A tyrosine at the end of a helix is the landmark of this site on the small, acid-soluble spore protein tlp from Psychrobacillus. Alanines, isoleucines and a proline lie near it, with charged residues and a histidine farther out.

The target sequence: MPKTKRGPNDRANSEERLKKTIRHMEAAEIAMEYAPKEDVAAIKKKNEHRAESIEELEKEIKSAEKTGLKGYL

The starting design, a 78-residue minibinder: SLAAHMSPEEVLDEVLRVLREQFGPRIARRVNANEADYRRRARGMSKRQIAAYLAGLLAAKSKRGEQILDAVFSLVDN

Modelled complex:
């Protein structure tokens, strides 16, 4: 089913932010390979926050999909 | 893009310039104080590895970390 167009949650914006956050997390994982050991903890902490943001964005996107599917039924 | 015509060393120079000039005096001081170490660790890296290394490292030290990552990857992405 095609996703509903814009609504209060702006699903397209959430998908864009998800892709960007995943890309930043991957870049940070590369950075940890090369960073001095004393800097790795700070990079890892930022990636923990990115992981939380990813979970929130995925829930928002899936909730919009479920709402659309339930309306179909 | 400009990065497509740049060597890894030229990308390193440009990334350091952007970080020094666009993200405030704390980031600039950190770049200036650590430039030799950054250059040493970056030896042999590809352009994308240089971008990831420096942006990821300095983004962790800044409230504007996502903006740092966006700006630096704009230099190496088409």
């Amino acid at each position: 089913m095609p996703k509903t167009k814009r609504g209060p949650n702006d699903r397209a914006n959430s998908e864009e932010r998800l892709k960007k956050t995943i890309r930043h997390m991957e870049a940070a994982e590369i950075a940890m390979e090369y960073a001095p050991k004393e800097d790795v903890a700070a990079i890892k902490k930022k990636n923990e926050h990115r992981a939380e943001s990813i979970e929130e964005l995925e829930k928002e996107i899936k909730s919009a999909e479920k709402t659309g599917l339930k309306g179909y039924l | 893009s400009l990065a497509a015509h740049m060597s890894p060393e030229e990308v390193l120079d440009e990334v350091l310039r952007v970080l020094r000039e666009q993200f405030g005096p704390r980031i600039a001081r950190r770049v200036n104080a650590n430039e030799a170490d950054y250059r040493r660790r970056a030896r042999g890296m590809s352009k994308r590895q240089i971008a990831a290394y420096l942006a990821g490292l300095l983004a962790a030290k800044s409230k504007r970390g996502e903006q740092i990552l966006d700006a630096v990857f704009s230099l190496v992405d088409n």

Every structure and binding outcome here comes from computation, not from experiment.

At the start, the binder's third helix lies across the target's Tyr34 and its nonpolar neighbours, while the fourth faces the target's Lys20, Arg23 and His24. Each trial makes one or two replacements in the incumbent, the best design so far, and is judged against it.

Does the M45L variant show enhanced predicted affinity over the starting design? Yes, enhanced, and it becomes the incumbent. This binder loop position rests against the target's Tyr34 before and after, and the binder's Tyr53 gains a contact with the target's Ala35. Leucine is less flexible than methionine and may give the ring a steadier nonpolar partner.

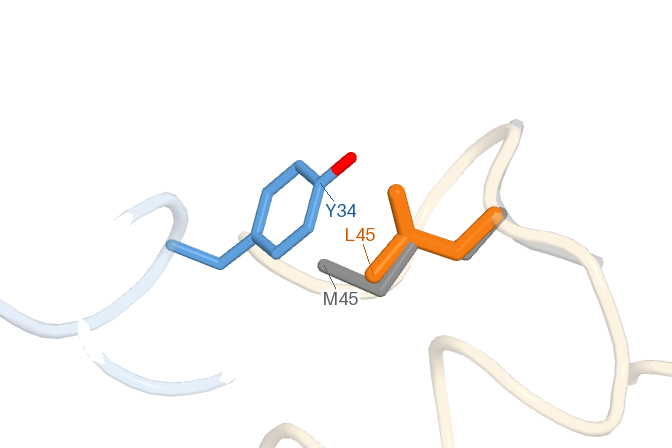
M45L beside the target's Tyr34, with the old side chain gray, the new one orange and the target residue blue. These views use one predicted model apiece and draw its polar contacts as dashes; the discussion ignores those that don't recur across predictions.

What verdict would you give S62A for binding the target? Favourable; predicted binding goes up, and the replacement is kept. This loop residue hydrogen-bonds to the target's Lys46 through its backbone, so the bond survives the loss of the hydroxyl. The contacts do not explain the gain.

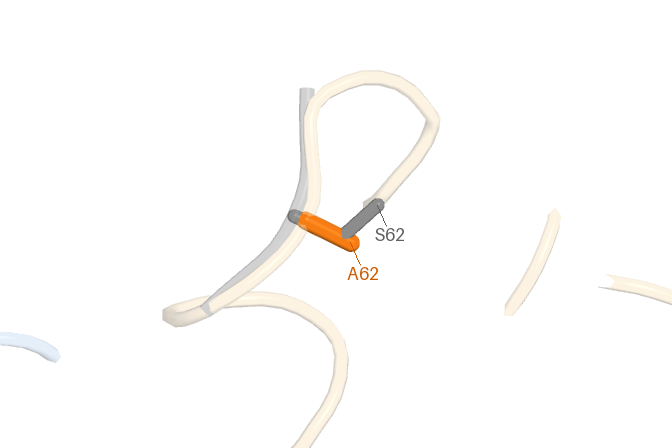
S62A, with no target residue near enough to draw.

Do Y53L and A62L together confer improved recognition of the target? No, predicted recognition worsens sharply, and the incumbent stays. In the binder's third helix, Leu53 still meets the target's Tyr34 and Ala35, but the binder's Leu62 loses the backbone bond to the target's Lys46. New packing elsewhere, against the target's Ile30 and Pro36, does not compensate. Either the lost ring or the bulkier loop could be responsible.

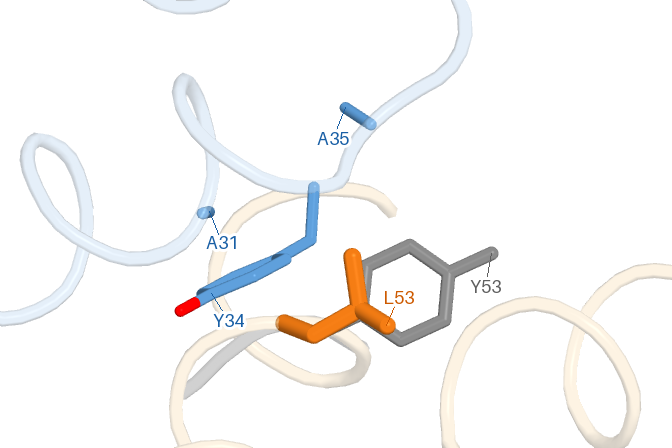
Y53L with the target's Ala31, Tyr34 and Ala35.

What consequence do L69I and L75I have for binding? Modelled binding becomes weaker, so neither is kept. Both lie in the binder's fourth helix, where position 69 still touches the target's His24 and position 75 has no lasting target contact in either form. The binder's Lys61 loses its salt bridge to the target's Asp39, though some packing is gained on the target's Ala42 and His24. The two effects cannot be separated.

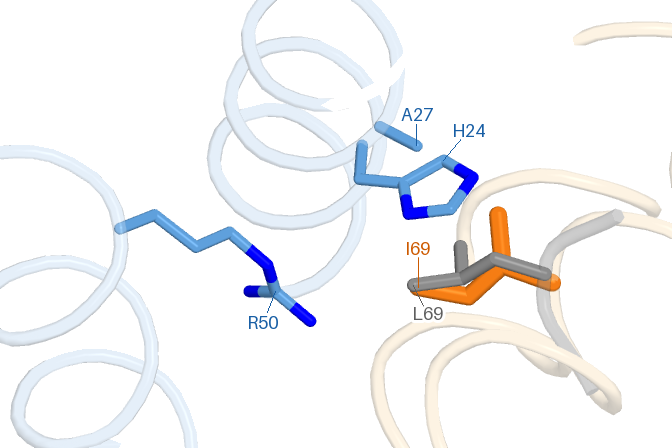
L69I with the target's His24, Ala27 and Arg50.

Does the L69A variant show enhanced predicted affinity over the incumbent? No, diminished, and leucine stays. Alanine still reaches the target's His24 but probably covers less of its ring. Farther away, the binder's Gln49 loses its hydrogen bond to the target's Tyr34, and the binder's Tyr53 leaves the target's Ala35.

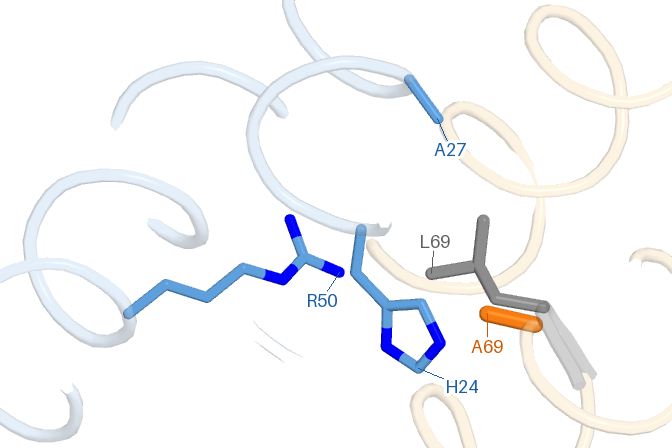
L69A with the target's His24, Ala27 and Arg50.

What verdict would you give Y53V with D70N? Unfavourable; predicted binding goes down steeply, and both are dropped. The pair removes a ring that lies against the target's Tyr34 and Ala35, and a fourth-helix charge that pairs with the target's Lys20. Either loss could matter, but the binder cannot be placed reliably, so its new contacts are unknown.

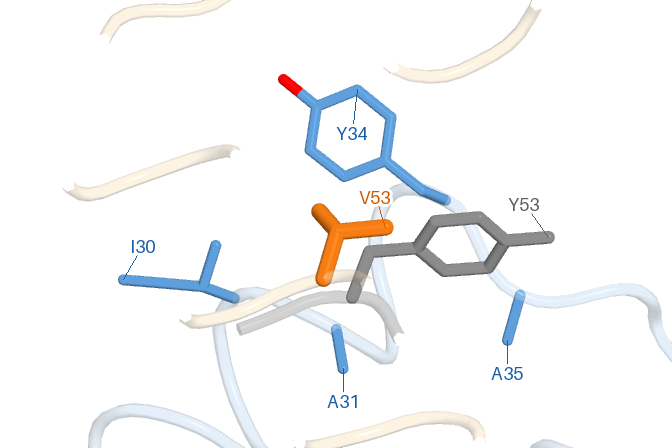
Y53V with the target's Ile30, Ala31, Tyr34 and Ala35.

Does A59G confer improved recognition of the target? No, computed recognition worsens greatly, and alanine stays. This third-helix alanine only grazes the target's Lys46 and Arg50, and glycine grazes just the lysine. The binder's Gln49 also loses its bond to the target's Tyr34. Glycine makes a backbone more flexible, so it may loosen the helix.

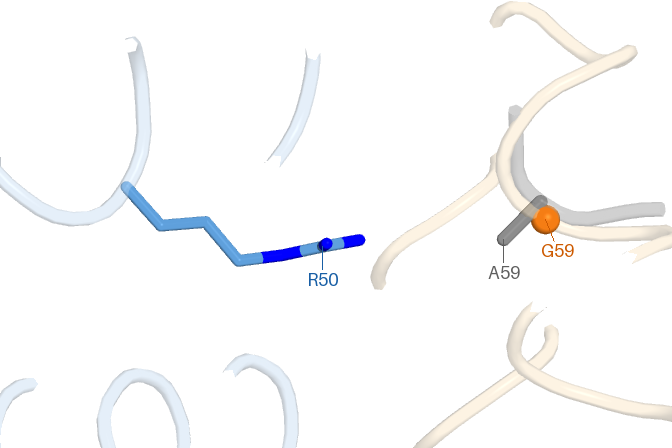
A59G with the target's Arg50.

What consequence do Y53F and K61H have for binding? Predicted binding becomes stronger, and both third-helix replacements join the incumbent. The binder's Phe53 keeps a ring against the target's Tyr34 and Ala35, while its His61 trades a salt bridge with the target's Asp39 for a hydrogen bond. The binder's Arg41 adds a bond to the backbone of the target's Ala35. Shedding the hydroxyl may suit this nonpolar patch, but neither replacement can take the credit alone.

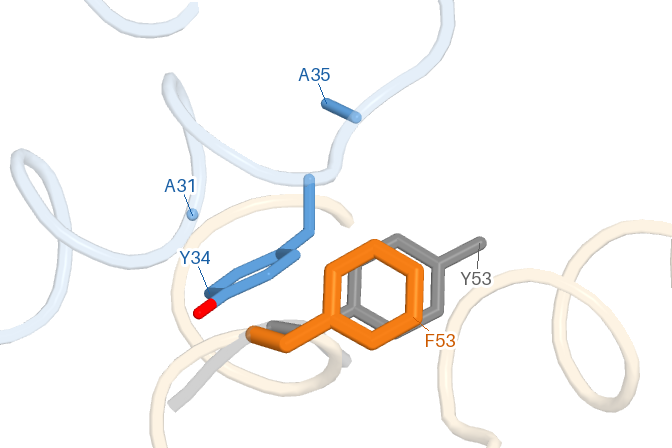
Y53F with the target's Ala31, Tyr34 and Ala35.

Does the K63W variant show enhanced predicted affinity over the incumbent? No, comparable, and it is not adopted. Lysine and tryptophan alike only brush the target's Lys46 from this loop, so the large ring apparently finds little to lie against.

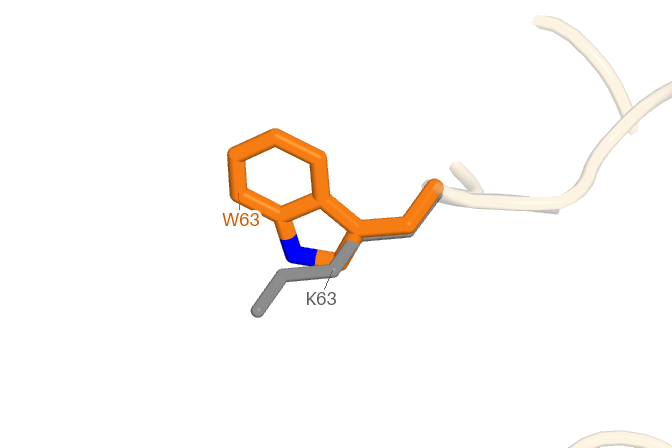
K63W, with no target residue near enough to draw.

What verdict would you give A60Y with A62W? Unfavourable; expected binding goes down sharply, and the incumbent stands. The binder's Ala60, in the third helix, fits against the target's Ala42 and Ile43, and its Ala62 makes the backbone bond to the target's Lys46. The variant yields no trustworthy arrangement of the complex. Crowding is a plausible cause, from either ring or both.

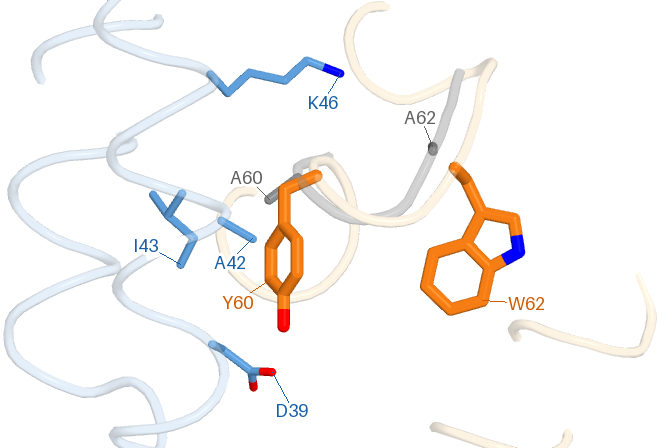
A60Y and A62W with the target's Asp39, Ala42, Ile43 and Lys46.

Do R41W and E66Y confer improved recognition of the target? No, predicted recognition is far worse, and neither is kept. In the binder's second helix, Trp41 still touches the target's Pro36 but lacks arginine's hydrogen bonds to the target backbone at Tyr34 and Ala35. In the fourth helix, Tyr66 gives up glutamate's hydrogen bond to the target's His24 and its salt bridge to the target's Arg50. Polar links vanish at both ends of the site, and either loss may be costly.

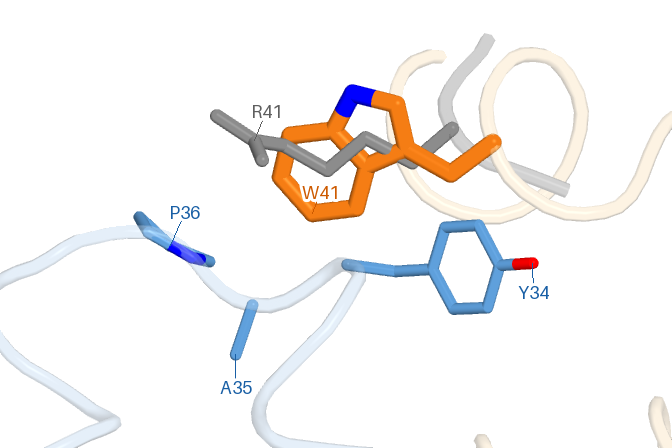
R41W with the target's Tyr34, Ala35 and Pro36.

What consequence does N32D have for binding? Essentially none; modelled binding is about the same, and the incumbent stays. Neither side chain makes a persistent target contact from this second-helix position, which probably explains why the added charge matters so little.

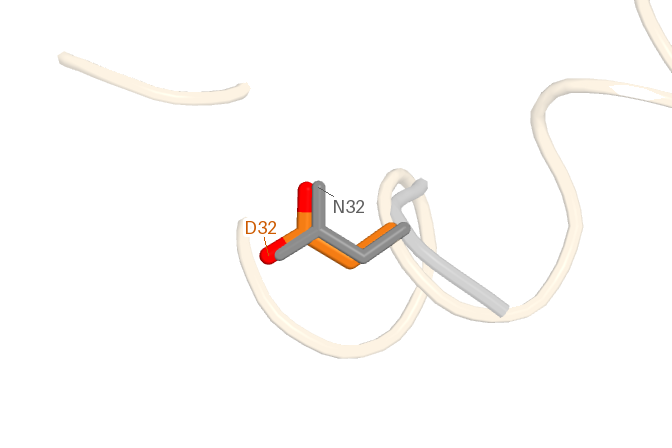
N32D, with no target residue near enough to draw.

Does the D77E variant show enhanced predicted affinity over the incumbent? No, comparable, so aspartate remains. In the binder's tail, Asp77 forms a salt bridge with the target's Arg23, which the longer glutamate does not maintain. That bridge seems to contribute little, as is common for ion pairs at the edge of an interface.

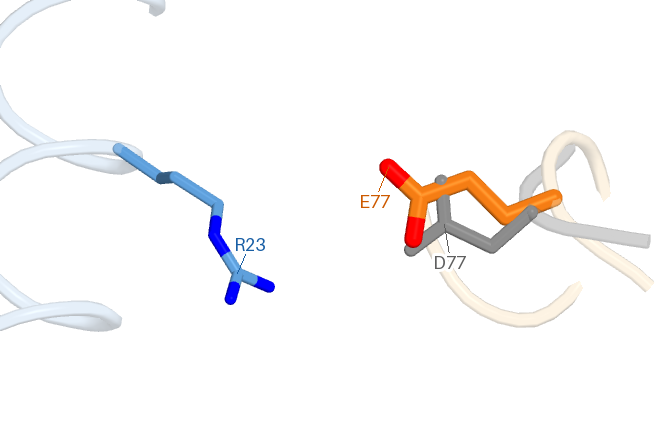
D77E with the target's Arg23.

What verdict would you give A59V for binding the target? Unfavourable; predicted binding falls a long way, and the replacement is dropped. Like alanine, valine only skims the target's Lys46 and Arg50, so the contacts offer no explanation. Valine and glycine both favour a helix less than alanine does, which suggests a structural role for this position.

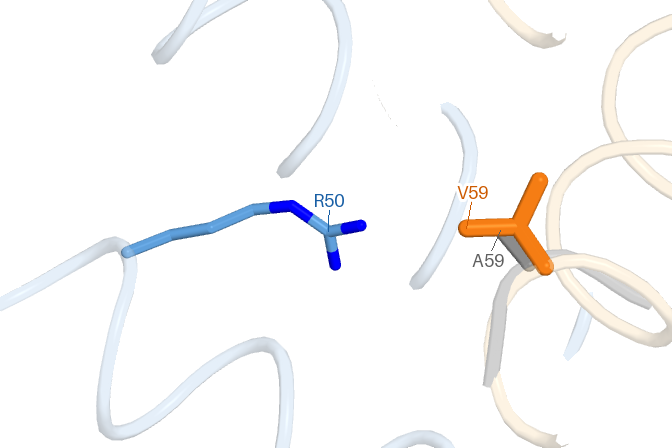
A59V with the target's Arg50.

Does F53I confer improved recognition of the target? No, computed recognition worsens greatly, and phenylalanine stays. Isoleucine touches the target's Tyr34 but no longer its Ala35. The binder's Arg41 loses its hold on the target's Ala35 and Pro36, and the binder's Leu57 parts from the target's Asp39. The broad ring may help seat these neighbours.

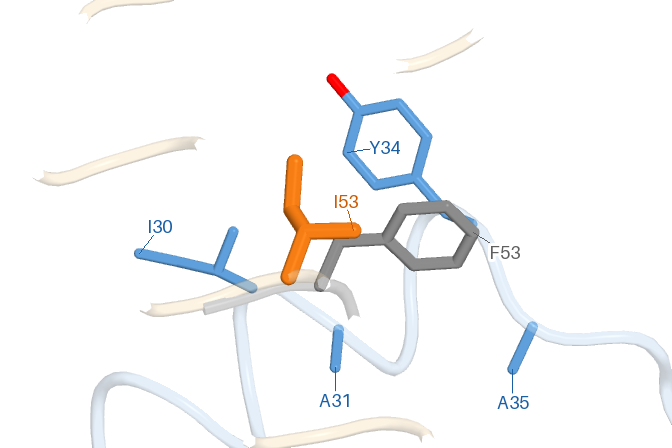
F53I with the target's Ile30, Ala31, Tyr34 and Ala35.

What consequence does F53V have for binding? Predicted binding becomes much weaker, leaving the incumbent in place. Valine also keeps the target's Tyr34 and loses its Ala35, and the bond from the binder's Arg41 to that alanine disappears again. Being nonpolar is apparently not enough here without the reach and flat face of a ring.

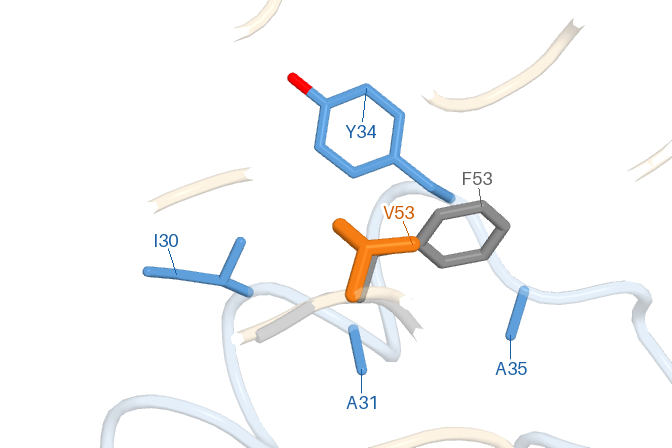
F53V with the target's Ile30, Ala31, Tyr34 and Ala35.

Does the L69T variant show enhanced predicted affinity over the incumbent? No, diminished, and it is set aside. Threonine still meets the target's His24, but the binder's Glu66 loses its links to the target's His24 and Arg50. Taken with the alanine and isoleucine variants, this suggests that leucine's size and shape both count.

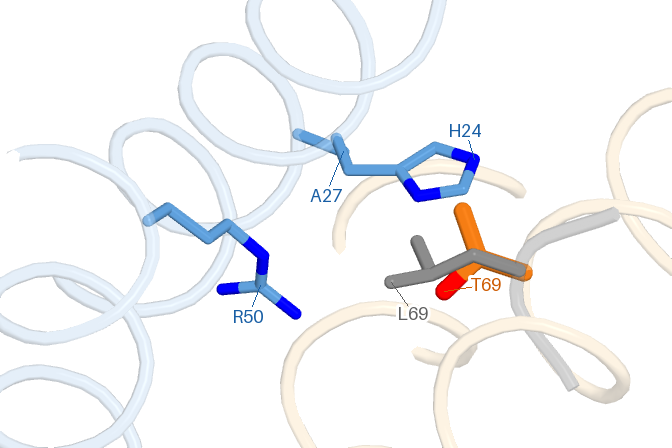
L69T with the target's His24, Ala27 and Arg50.

The best design overall carries M45L, S62A, Y53F and K61H, and is predicted to bind far better than the start.

Its sequence: SLAAHMSPEEVLDEVLRVLREQFGPRIARRVNANEADYRRRARGLSKRQIAAFLAGLLAAHAKRGEQILDAVFSLVDN

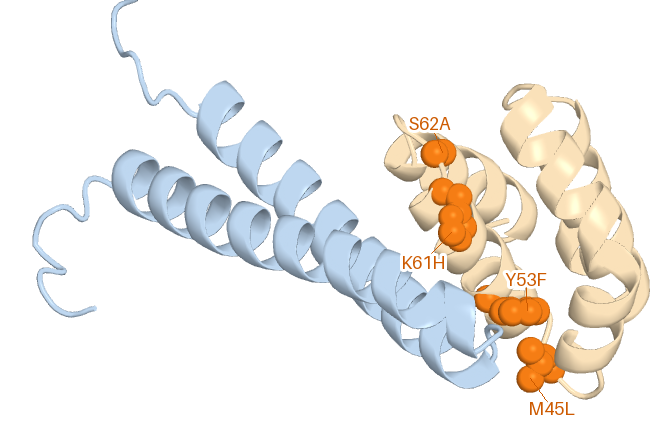
The final complex, with the target pale blue, the binder pale orange and the side chains that differ from the start as orange spheres.

The predictions favour a binder that surrounds the target's Tyr34, Ala35 and Pro36 with an aromatic ring at binder position 53, leucine at 45 and an arginine at 41 that bonds to the target backbone. Along the binder's third helix, Ala52, Leu57 and Ala60 cover the target's alanines and isoleucines, and His61 bonds to the target's Asp39. Alanine is the preferred residue among those tried at binder position 59, probably for the helix, and at 62, where the backbone meets the target's Lys46.

At the other end of the site, the favoured design sets its Leu69 and Phe73 against the target's His24, and pairs its acidic Glu66 and Asp70 with the target's Arg50 and Lys20. Binder positions 32, 63 and 77 tolerate the replacements tried but gain nothing from them. The predictions argue against aliphatic side chains at binder position 53, glycine or valine at 59, and smaller residues at 69. On the evidence of paired replacements only, they also discourage bulk at 60 and 62 and aromatic rings in place of the charges at 41 and 66.